# Side-chain replacements in a minibinder against ADP-ribosylation factor 6-like

The target was ADP-ribosylation factor 6-like from Pectinidae.

Target sequence: MGMLSTKICGEEDVFLKLLMLGLDNAGKTTILYRIVQNEMVKTCPTAGFNVEMVTPCNGVNLSVWDVGGQRQLRPIWIHYISGTRGLIYVVDSSDRKRMPEAAEELFRILNSPDMSASCPLLVLANKTDMPNAMESSEIIDILNLQSVRKRKWLVQSCCAKTGKGVHEAVTELGRLVKEHKT

Starting binder sequence: NEVAELRAEIRRAYARGEPVLRQLVNLVAHKAGVRYTVEEMEVIRELIINDPFLDEMLRLLLEYRIDELKARFRRFVEEHREEIEERVRRRRQ

In silico complex, binder last:
Amino acid sequence: MGMLSTKICGEEDVFLKLLMLGLDNAGKTTILYRIVQNEMVKTCPTAGFNVEMVTPCNGVNLSVWDVGGQRQLRPIWIHYISGTRGLIYVVDSSDRKRMPEAAEELFRILNSPDMSASCPLLVLANKTDMPNAMESSEIIDILNLQSVRKRKWLVQSCCAKTGKGVHEAVTELGRLVKEHKT
Amino acid sequence: NEVAELRAEIRRAYARGEPVLRQLVNLVAHKAGVRYTVEEMEVIRELIINDPFLDEMLRLLLEYRIDELKARFRRFVEEHREEIEERVRRRRQ
């Protein structure tokens, strides 16, 4: 039976699962807030599905699963992977010290048997407003994204505090997810 | 103790209003193939956060005992059905 919400989901709407991961303090919760604030939120009348649902300007209905990034929580990340149509990986562009840790966790997820080889990857380089924040080229290098050959990926700089770059990133990911309908 | 560490982190997140428990319970309900209203899920989370079932749920997740997790989750909700219905009714009033 139906979930109560601010809006009624249309029967023809298909929601594609996006999974948002990243280390603790990367800014995932703030990014989710900006995604929800900037997009129309729909809920399905069917019960049991309690995730953030958005419709970006590109017409793709997205269900965003924000999973905590604390070290103690990472062992359960694998349980969220199945059915993921797009992966959002949030990194703190100002924290070079933790980038090797972020890279290790990213590749553990990408190499999971449950992660579709064709699932597109969006890296959100958050906190670009901070002093000495890494450029996108440096992030690509440190995360070793050039080694990712069969999966579409992109890096989008953003500042979750102001919302800069967040809408653009979600729009581009929605486009990539749409291209991988099968 | 890995379960105790995970429980402690989940409780800290819950106290801070972070959505860790919400996302975890949504995941388990989805795997179990059961659907509840938003209000029912809120009550279910309130019951789980301080119940010994939290530890059992985490243990089953860490041990990859998913079929058992599904059955135990369904049983937990059924055992608390009257309490869930009562709390949901109070919220609507």

All structures and outcomes were computed rather than measured, with each effect judged by comparing predicted interfaces.

## 1. Binder positions 4 and 23

Changing alanine 4 to glutamate and glutamine 23 to asparagine gave a predicted gain over the starting design. Position 4, in the first helix, made no lasting target contact in either form. In the second helix, Gln23 had rested against target Asp66, whereas the shorter Asn23 hydrogen-bonded to that residue's backbone and lay against target Trp65. The binder repositioned, and its Leu6 reached target Ile76. A short amide may suit this strand, although neither replacement was isolated. This design became the current lead.

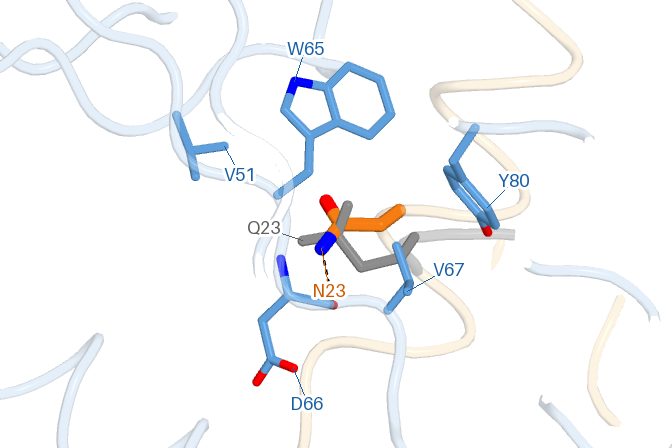
Binder glutamine 23 (old, gray) to asparagine (new, orange), with target Val51, Trp65, Asp66, Val67 and Tyr80 in blue. These views use one predicted model apiece and draw its polar contacts as dashes; the text follows the consensus of the predictions, so the two can differ.

## 2. Binder position 26

Replacing asparagine 26 with glutamine was computed to be unfavorable. From the second helix, Asn26 had hydrogen-bonded to the backbone of target Gly48 and contacted Phe49 and Trp65. Gln26 kept only Trp65, and the binder moved, bringing its Leu24 against target Ile76. The extra methylene probably misplaced the amide. Asn26 was retained.

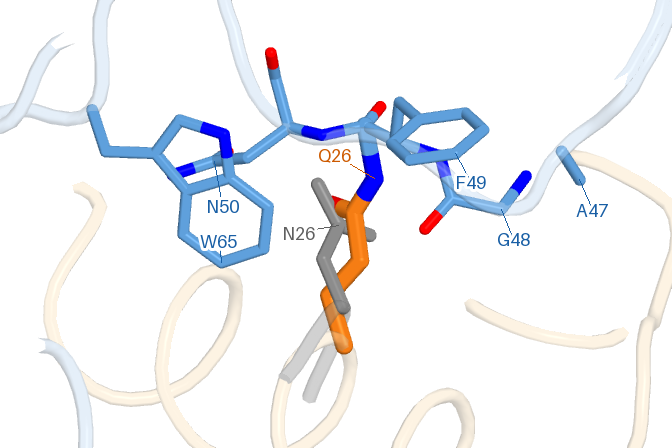
Binder asparagine 26 to glutamine, near target Gly48, Phe49 and Trp65.

## 3. Binder positions 23 and 64

Computed binding went down with asparagine 23 to glutamine and tyrosine 64 to glycine. Gln23 gave up target Trp65 but hydrogen-bonded to the backbones of Asp66 and Gly68 and, through its own backbone, to Tyr80. The binder's loop residue Tyr64 had covered target Ile78 and His79, while glycine only grazed His79. As the binder resettled, its Leu6 lost target Ile76 and its Leu24 lost a bond to target Tyr80. Removing the ring may have outweighed the new bonds. Neither replacement was kept.

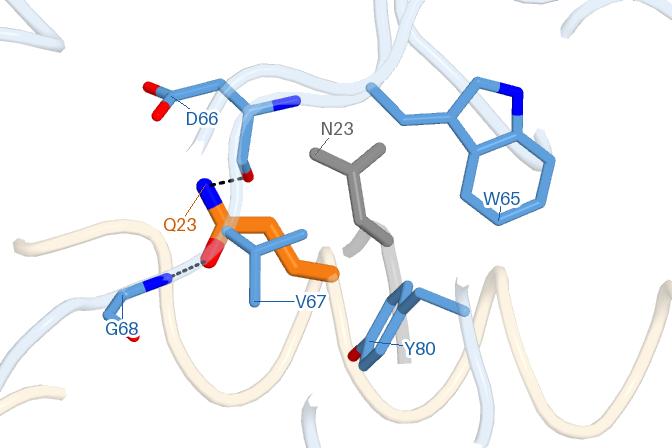
Binder asparagine 23 to glutamine, near target Trp65, Asp66, Gly68 and Tyr80.

## 4. Binder position 18

Glutamate 18 to leucine produced a predicted loss. Neither side chain at this loop position touched the target consistently, so the contacts did not explain the result. The current lead was unchanged.

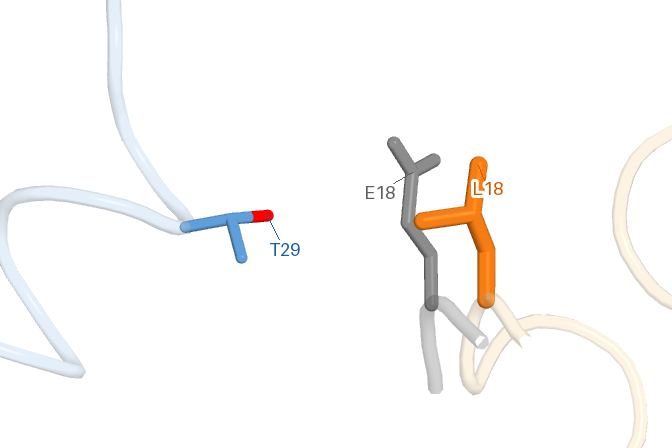
Binder glutamate 18 to leucine, with target Thr29.

## 5. Binder positions 2 and 64

The pairing of glutamate 2 to glutamine with tyrosine 64 to histidine was computed to be favorable. Position 2, in the first helix, brushed target Pro75 before and after. His64 lay against target Ile78 and His79, as tyrosine had. A smaller ring thus appeared sufficient, but the unchanged contacts did not reveal the source of the gain. Both replacements entered the current lead.

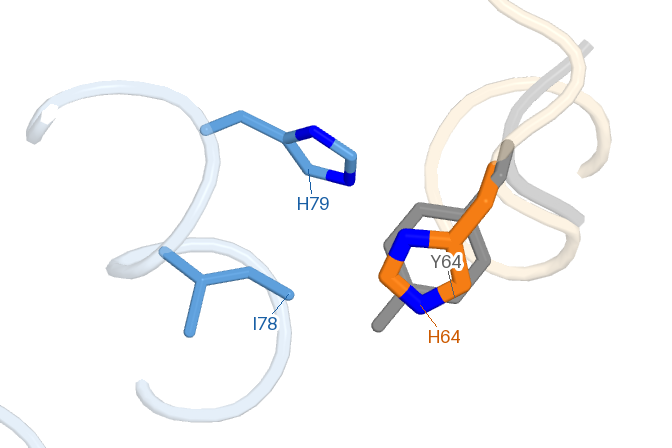
Binder tyrosine 64 to histidine, beside target Ile78 and His79.

## 6. Binder position 30

With histidine 30 to methionine, computed binding went up. His30, in the second helix, had only skimmed target Phe49, whereas Met30 settled against target Trp65. A flexible, nonpolar side chain can mold itself to an indole ring, which plausibly accounted for the gain. Met30 was carried forward in the current lead.

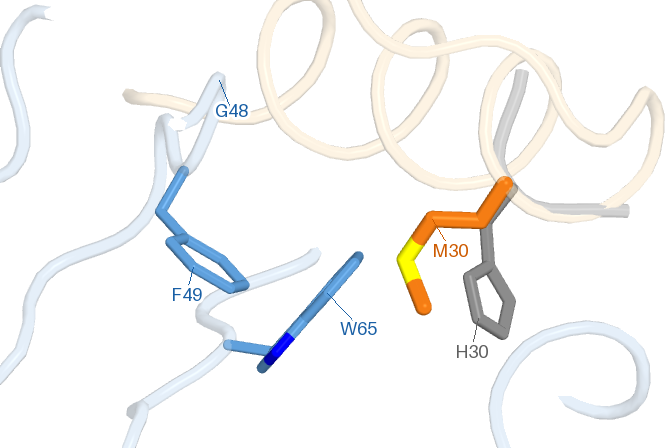
Binder histidine 30 to methionine, near target Gly48, Phe49 and Trp65.

## 7. Binder position 6

A predicted loss followed the change of leucine 6 to arginine. From the first helix, Leu6 had nestled against target Leu73 and Ile76. Arginine left both and contacted target Gln72 instead, suggesting that this hydrophobic patch was poorly served by a long, charged partner. Leu6 stayed.

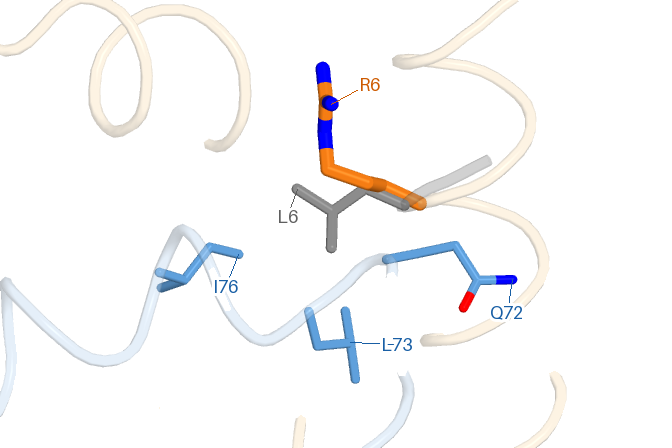
Binder leucine 6 to arginine, with target Gln72, Leu73 and Ile76.

## 8. Binder positions 9 and 35

Glutamate 9 to aspartate, combined with arginine 35 to tryptophan, was computed to be strongly unfavorable. Glu9, in the first helix, had spanned target Gln70 and Leu73, but aspartate reached only Gln70. The binder's loop residue Arg35 had contacted target Ala47 and hydrogen-bonded to its backbone. Trp35 instead lay against target Leu4, Ile8 and Phe49. This step could not apportion the loss, and both replacements were discarded.

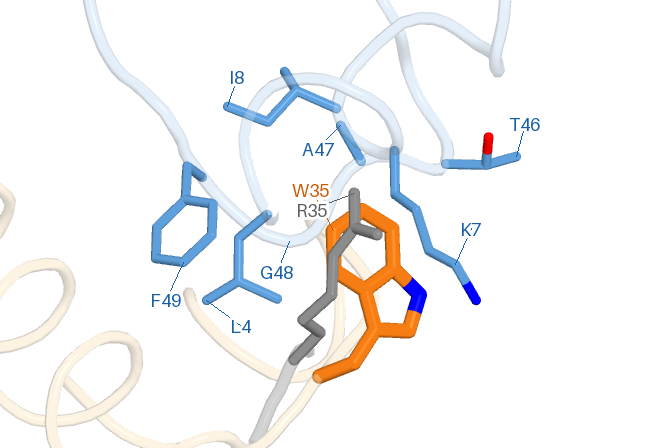
Binder arginine 35 to tryptophan, among target Leu4, Ile8, Ala47 and Phe49.

## 9. Binder positions 27 and 61

Changing leucine 27 to methionine and leucine 61 to glutamate brought a large predicted loss. Leu27, in the second helix, had sat against target His79 and Tyr80. Leu61, in the fourth, had contacted target His79 and bonded to it through its own backbone. The variant could not be placed reliably on the target, leaving no new contacts to interpret. A charge in this leucine-lined site may have been disruptive, but the methionine could also have contributed. Both leucines remained.

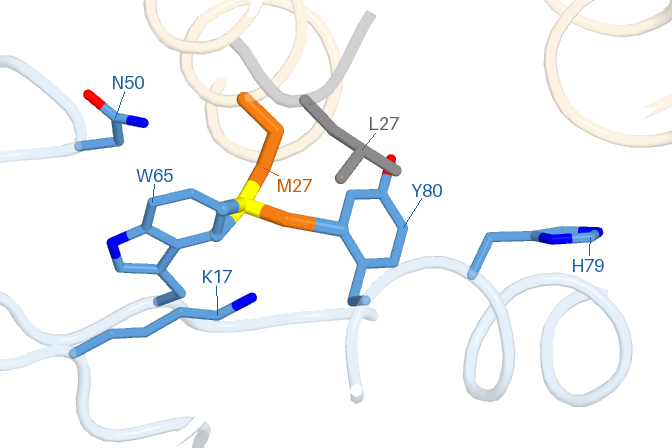
Binder leucine 27 to methionine, with target Lys17, Asn50, Trp65, His79 and Tyr80.

## 10. Binder positions 22 and 24

Computed binding went down sharply with arginine 22 to leucine and leucine 24 to phenylalanine, both in the second helix. Arg22 had formed a salt bridge with target Glu52 and a hydrogen bond to the backbone of Asn50. Leucine could make neither and contacted target Phe49. Phe24 preserved the bond from its backbone to target Tyr80, although the binder sat differently. Losing the polar anchor was a likely cause, with the bulkier ring possibly adding to it. The current lead stood.

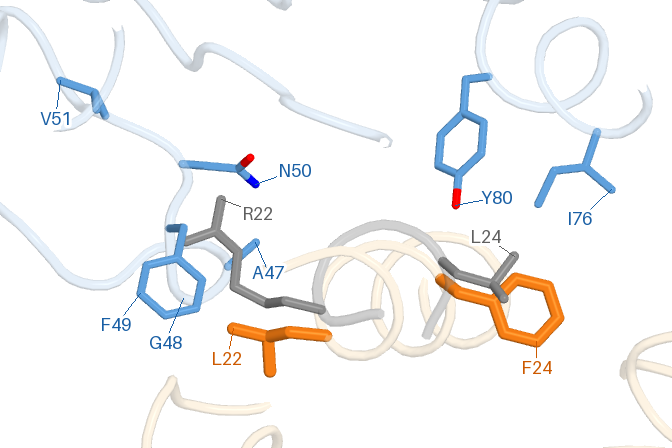
Binder arginine 22 to leucine and leucine 24 to phenylalanine, near target Phe49, Asn50, Ile76 and Tyr80.

## 11. Binder positions 18 and 26

Together, glutamate 18 to tyrosine and asparagine 26 to leucine were computed to be unfavorable. Tyr18 leaned on target Thr29, which glutamate had scarcely reached. Asn26 contacted only target Trp65 in the current lead, and Leu26 added Phe49. The added contacts did not explain the loss, though both positions had also fared worse when changed alone to other residues. Neither replacement was adopted.

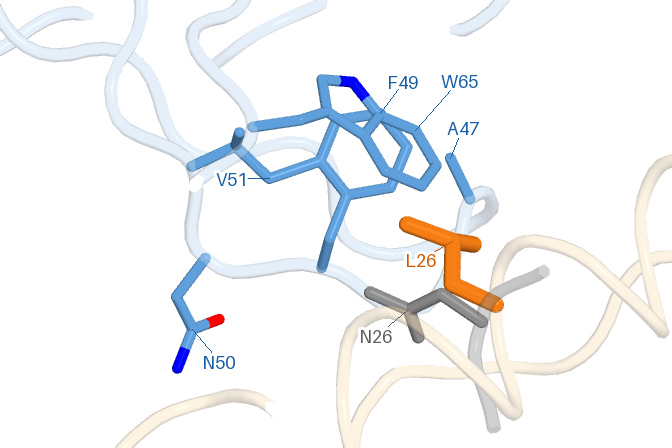
Binder asparagine 26 to leucine, near target Phe49 and Trp65.

## 12. Binder position 9

On its own, glutamate 9 to aspartate gave a large predicted loss. As in step 8, Asp9 kept target Gln70 but lost Leu73, and binder Leu6 picked up target Gln72. With the charge unchanged, the likely cause was the shorter chain's failure to reach Leu73. This replacement could therefore have accounted for step 8, leaving the effect of Trp35 unresolved. Glu9 was retained.

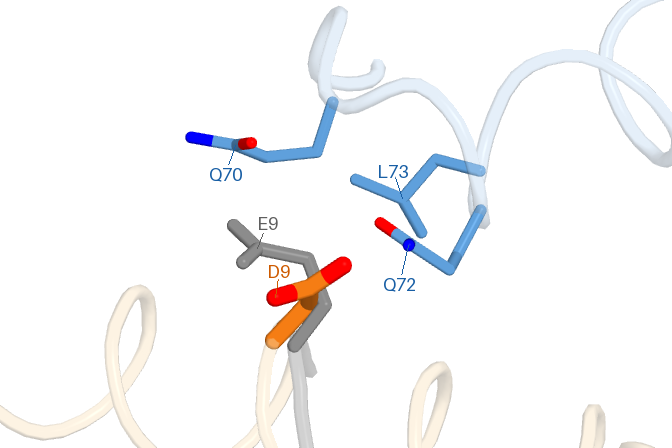
Binder glutamate 9 to aspartate, with target Gln70, Gln72 and Leu73.

## 13. Binder positions 18 and 24

Glutamate 18 to glutamine and leucine 24 to isoleucine sent computed binding steeply down. Gln18 lost the marginal contact with target Thr29. Ile24 kept its backbone bond to target Tyr80 and added Ile76. Binder Asn23 and Lys31 gained bonds to target Tyr80 and His79, respectively, but three binder interactions disappeared: Pro19 with target Asp66, Asn23 with target Trp65, and the Arg22 bond to target Asn50. Branching close to the backbone at position 24 may have disturbed the helix's fit, though this was not isolated. The pair was dropped.

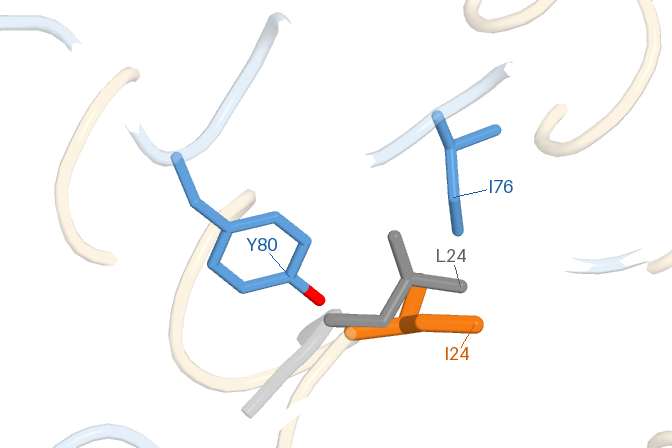
Binder leucine 24 to isoleucine, beside target Ile76 and Tyr80.

## 14. Binder position 31

Lysine 31 to tyrosine was computed to be highly unfavorable. Lys31, in the second helix, had made only glancing contact with target His79, while Tyr31 hydrogen-bonded to it. However, the binder moved. Its Arg22 lost both the Asn50 bond and the Glu52 salt bridge on the target, and its Glu9 traded target Gln70 for Gln72. Accommodating the ring apparently cost more than the new bond returned. Lys31 stayed.

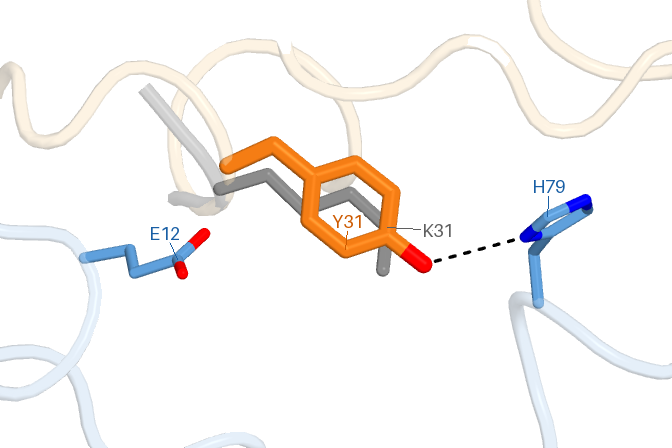
Binder lysine 31 to tyrosine, with the old binder overlaid on the new pose and target Glu12 and His79 shown.

## 15. Binder position 10

Computed binding was essentially unchanged by isoleucine 10 to tyrosine. Ile10, in the first helix, had just grazed target Leu73, and tyrosine made fuller contact. Binder Leu6, Val20 and Leu62 also gained target Gln72, Val67 and Ile76, respectively. The ring seemed to be tolerated without benefit, and the current lead kept Ile10.

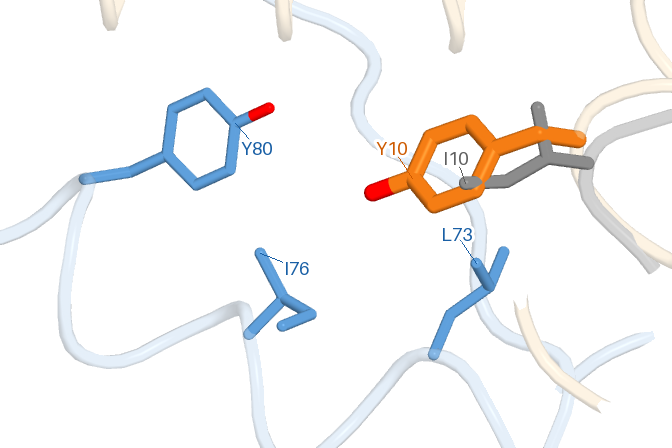
Binder isoleucine 10 to tyrosine, near target Leu73, Ile76 and Tyr80.

## 16. Binder positions 9 and 36

A large predicted loss came with glutamate 9 to lysine and tyrosine 36 to tryptophan. Lys9 hydrogen-bonded to target Gln70 and touched Gln72, but lost Leu73. The loop residue Tyr36 had brushed target Gly48, whereas Trp36 contacted target Met3, and the binder's placement changed. Loss of Leu73 echoed the aspartate result, although charge reversal or the larger ring could also have mattered. Neither replacement was kept.

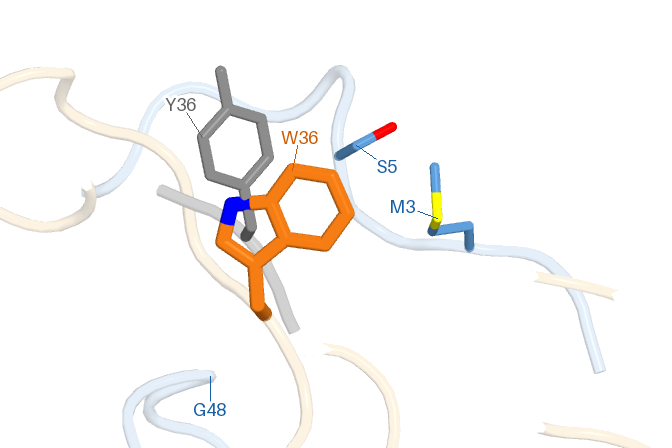
Binder tyrosine 36 to tryptophan, with target Met3, Ser5 and Gly48.

## 17. Binder positions 27 and 35

Leucine 27 to tryptophan with arginine 35 to methionine drove computed binding far down. Trp27 still contacted target His79 and Tyr80 and added a hydrogen bond to the His79 backbone. Met35 stayed against target Ala47 but lost arginine's bond to its backbone. That missing bond or crowding by the indole could have been responsible. The current lead was retained.

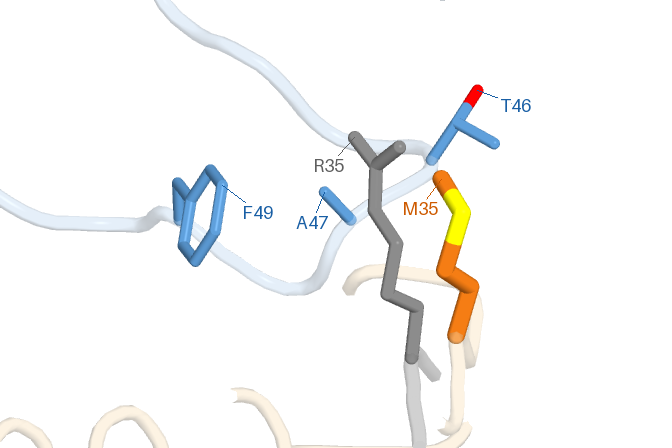
Binder arginine 35 to methionine, near target Thr46, Ala47 and Phe49.

## The resulting design

The best design was the lead from step 6, carrying Gln2, Glu4, Asn23, Met30 and His64. It showed a large predicted gain over the start, and its interface was modelled with confidence.

Final binder sequence: NQVEELRAEIRRAYARGEPVLRNLVNLVAMKAGVRYTVEEMEVIRELIINDPFLDEMLRLLLEHRIDELKARFRRFVEEHREEIEERVRRRRQ

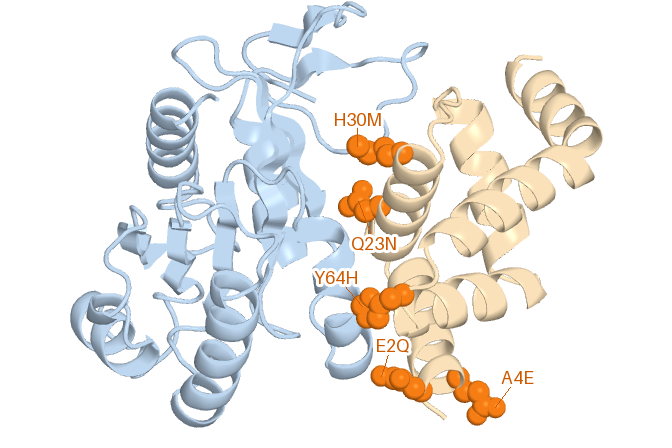
The final complex, with the target in pale blue, the binder in pale orange and side chains differing from the start as orange spheres.

## What the predictions favored

Around target Trp65 and Asp66, the predictions favored short amides at binder positions 23 and 26 and a flexible, nonpolar methionine at 30, the only replacement to give a predicted gain alone. At target Leu73 and Ile76, they favored hydrophobic Leu6 and the reach of Glu9, with binder Val20 also contacting Leu73.

Target His79 and Tyr80 were held by binder Leu24, Leu27, Leu61 and a ring at position 64. Binder Arg22 anchored to target Asn50 and Glu52, and binder Arg35 to the target's Ala47 backbone. Support for these leucines, the ring and both arginines came largely from paired replacements and was less certain.

The predictions argued against arginine at binder position 6, aspartate at 9, glutamine at 26 and tyrosine at 31. Every variant lacking binder Glu18 also showed a predicted loss, despite that residue's minimal contact. Extra bulk or a new hydrogen bond was no reliable route to better computed binding, particularly when existing interactions were displaced.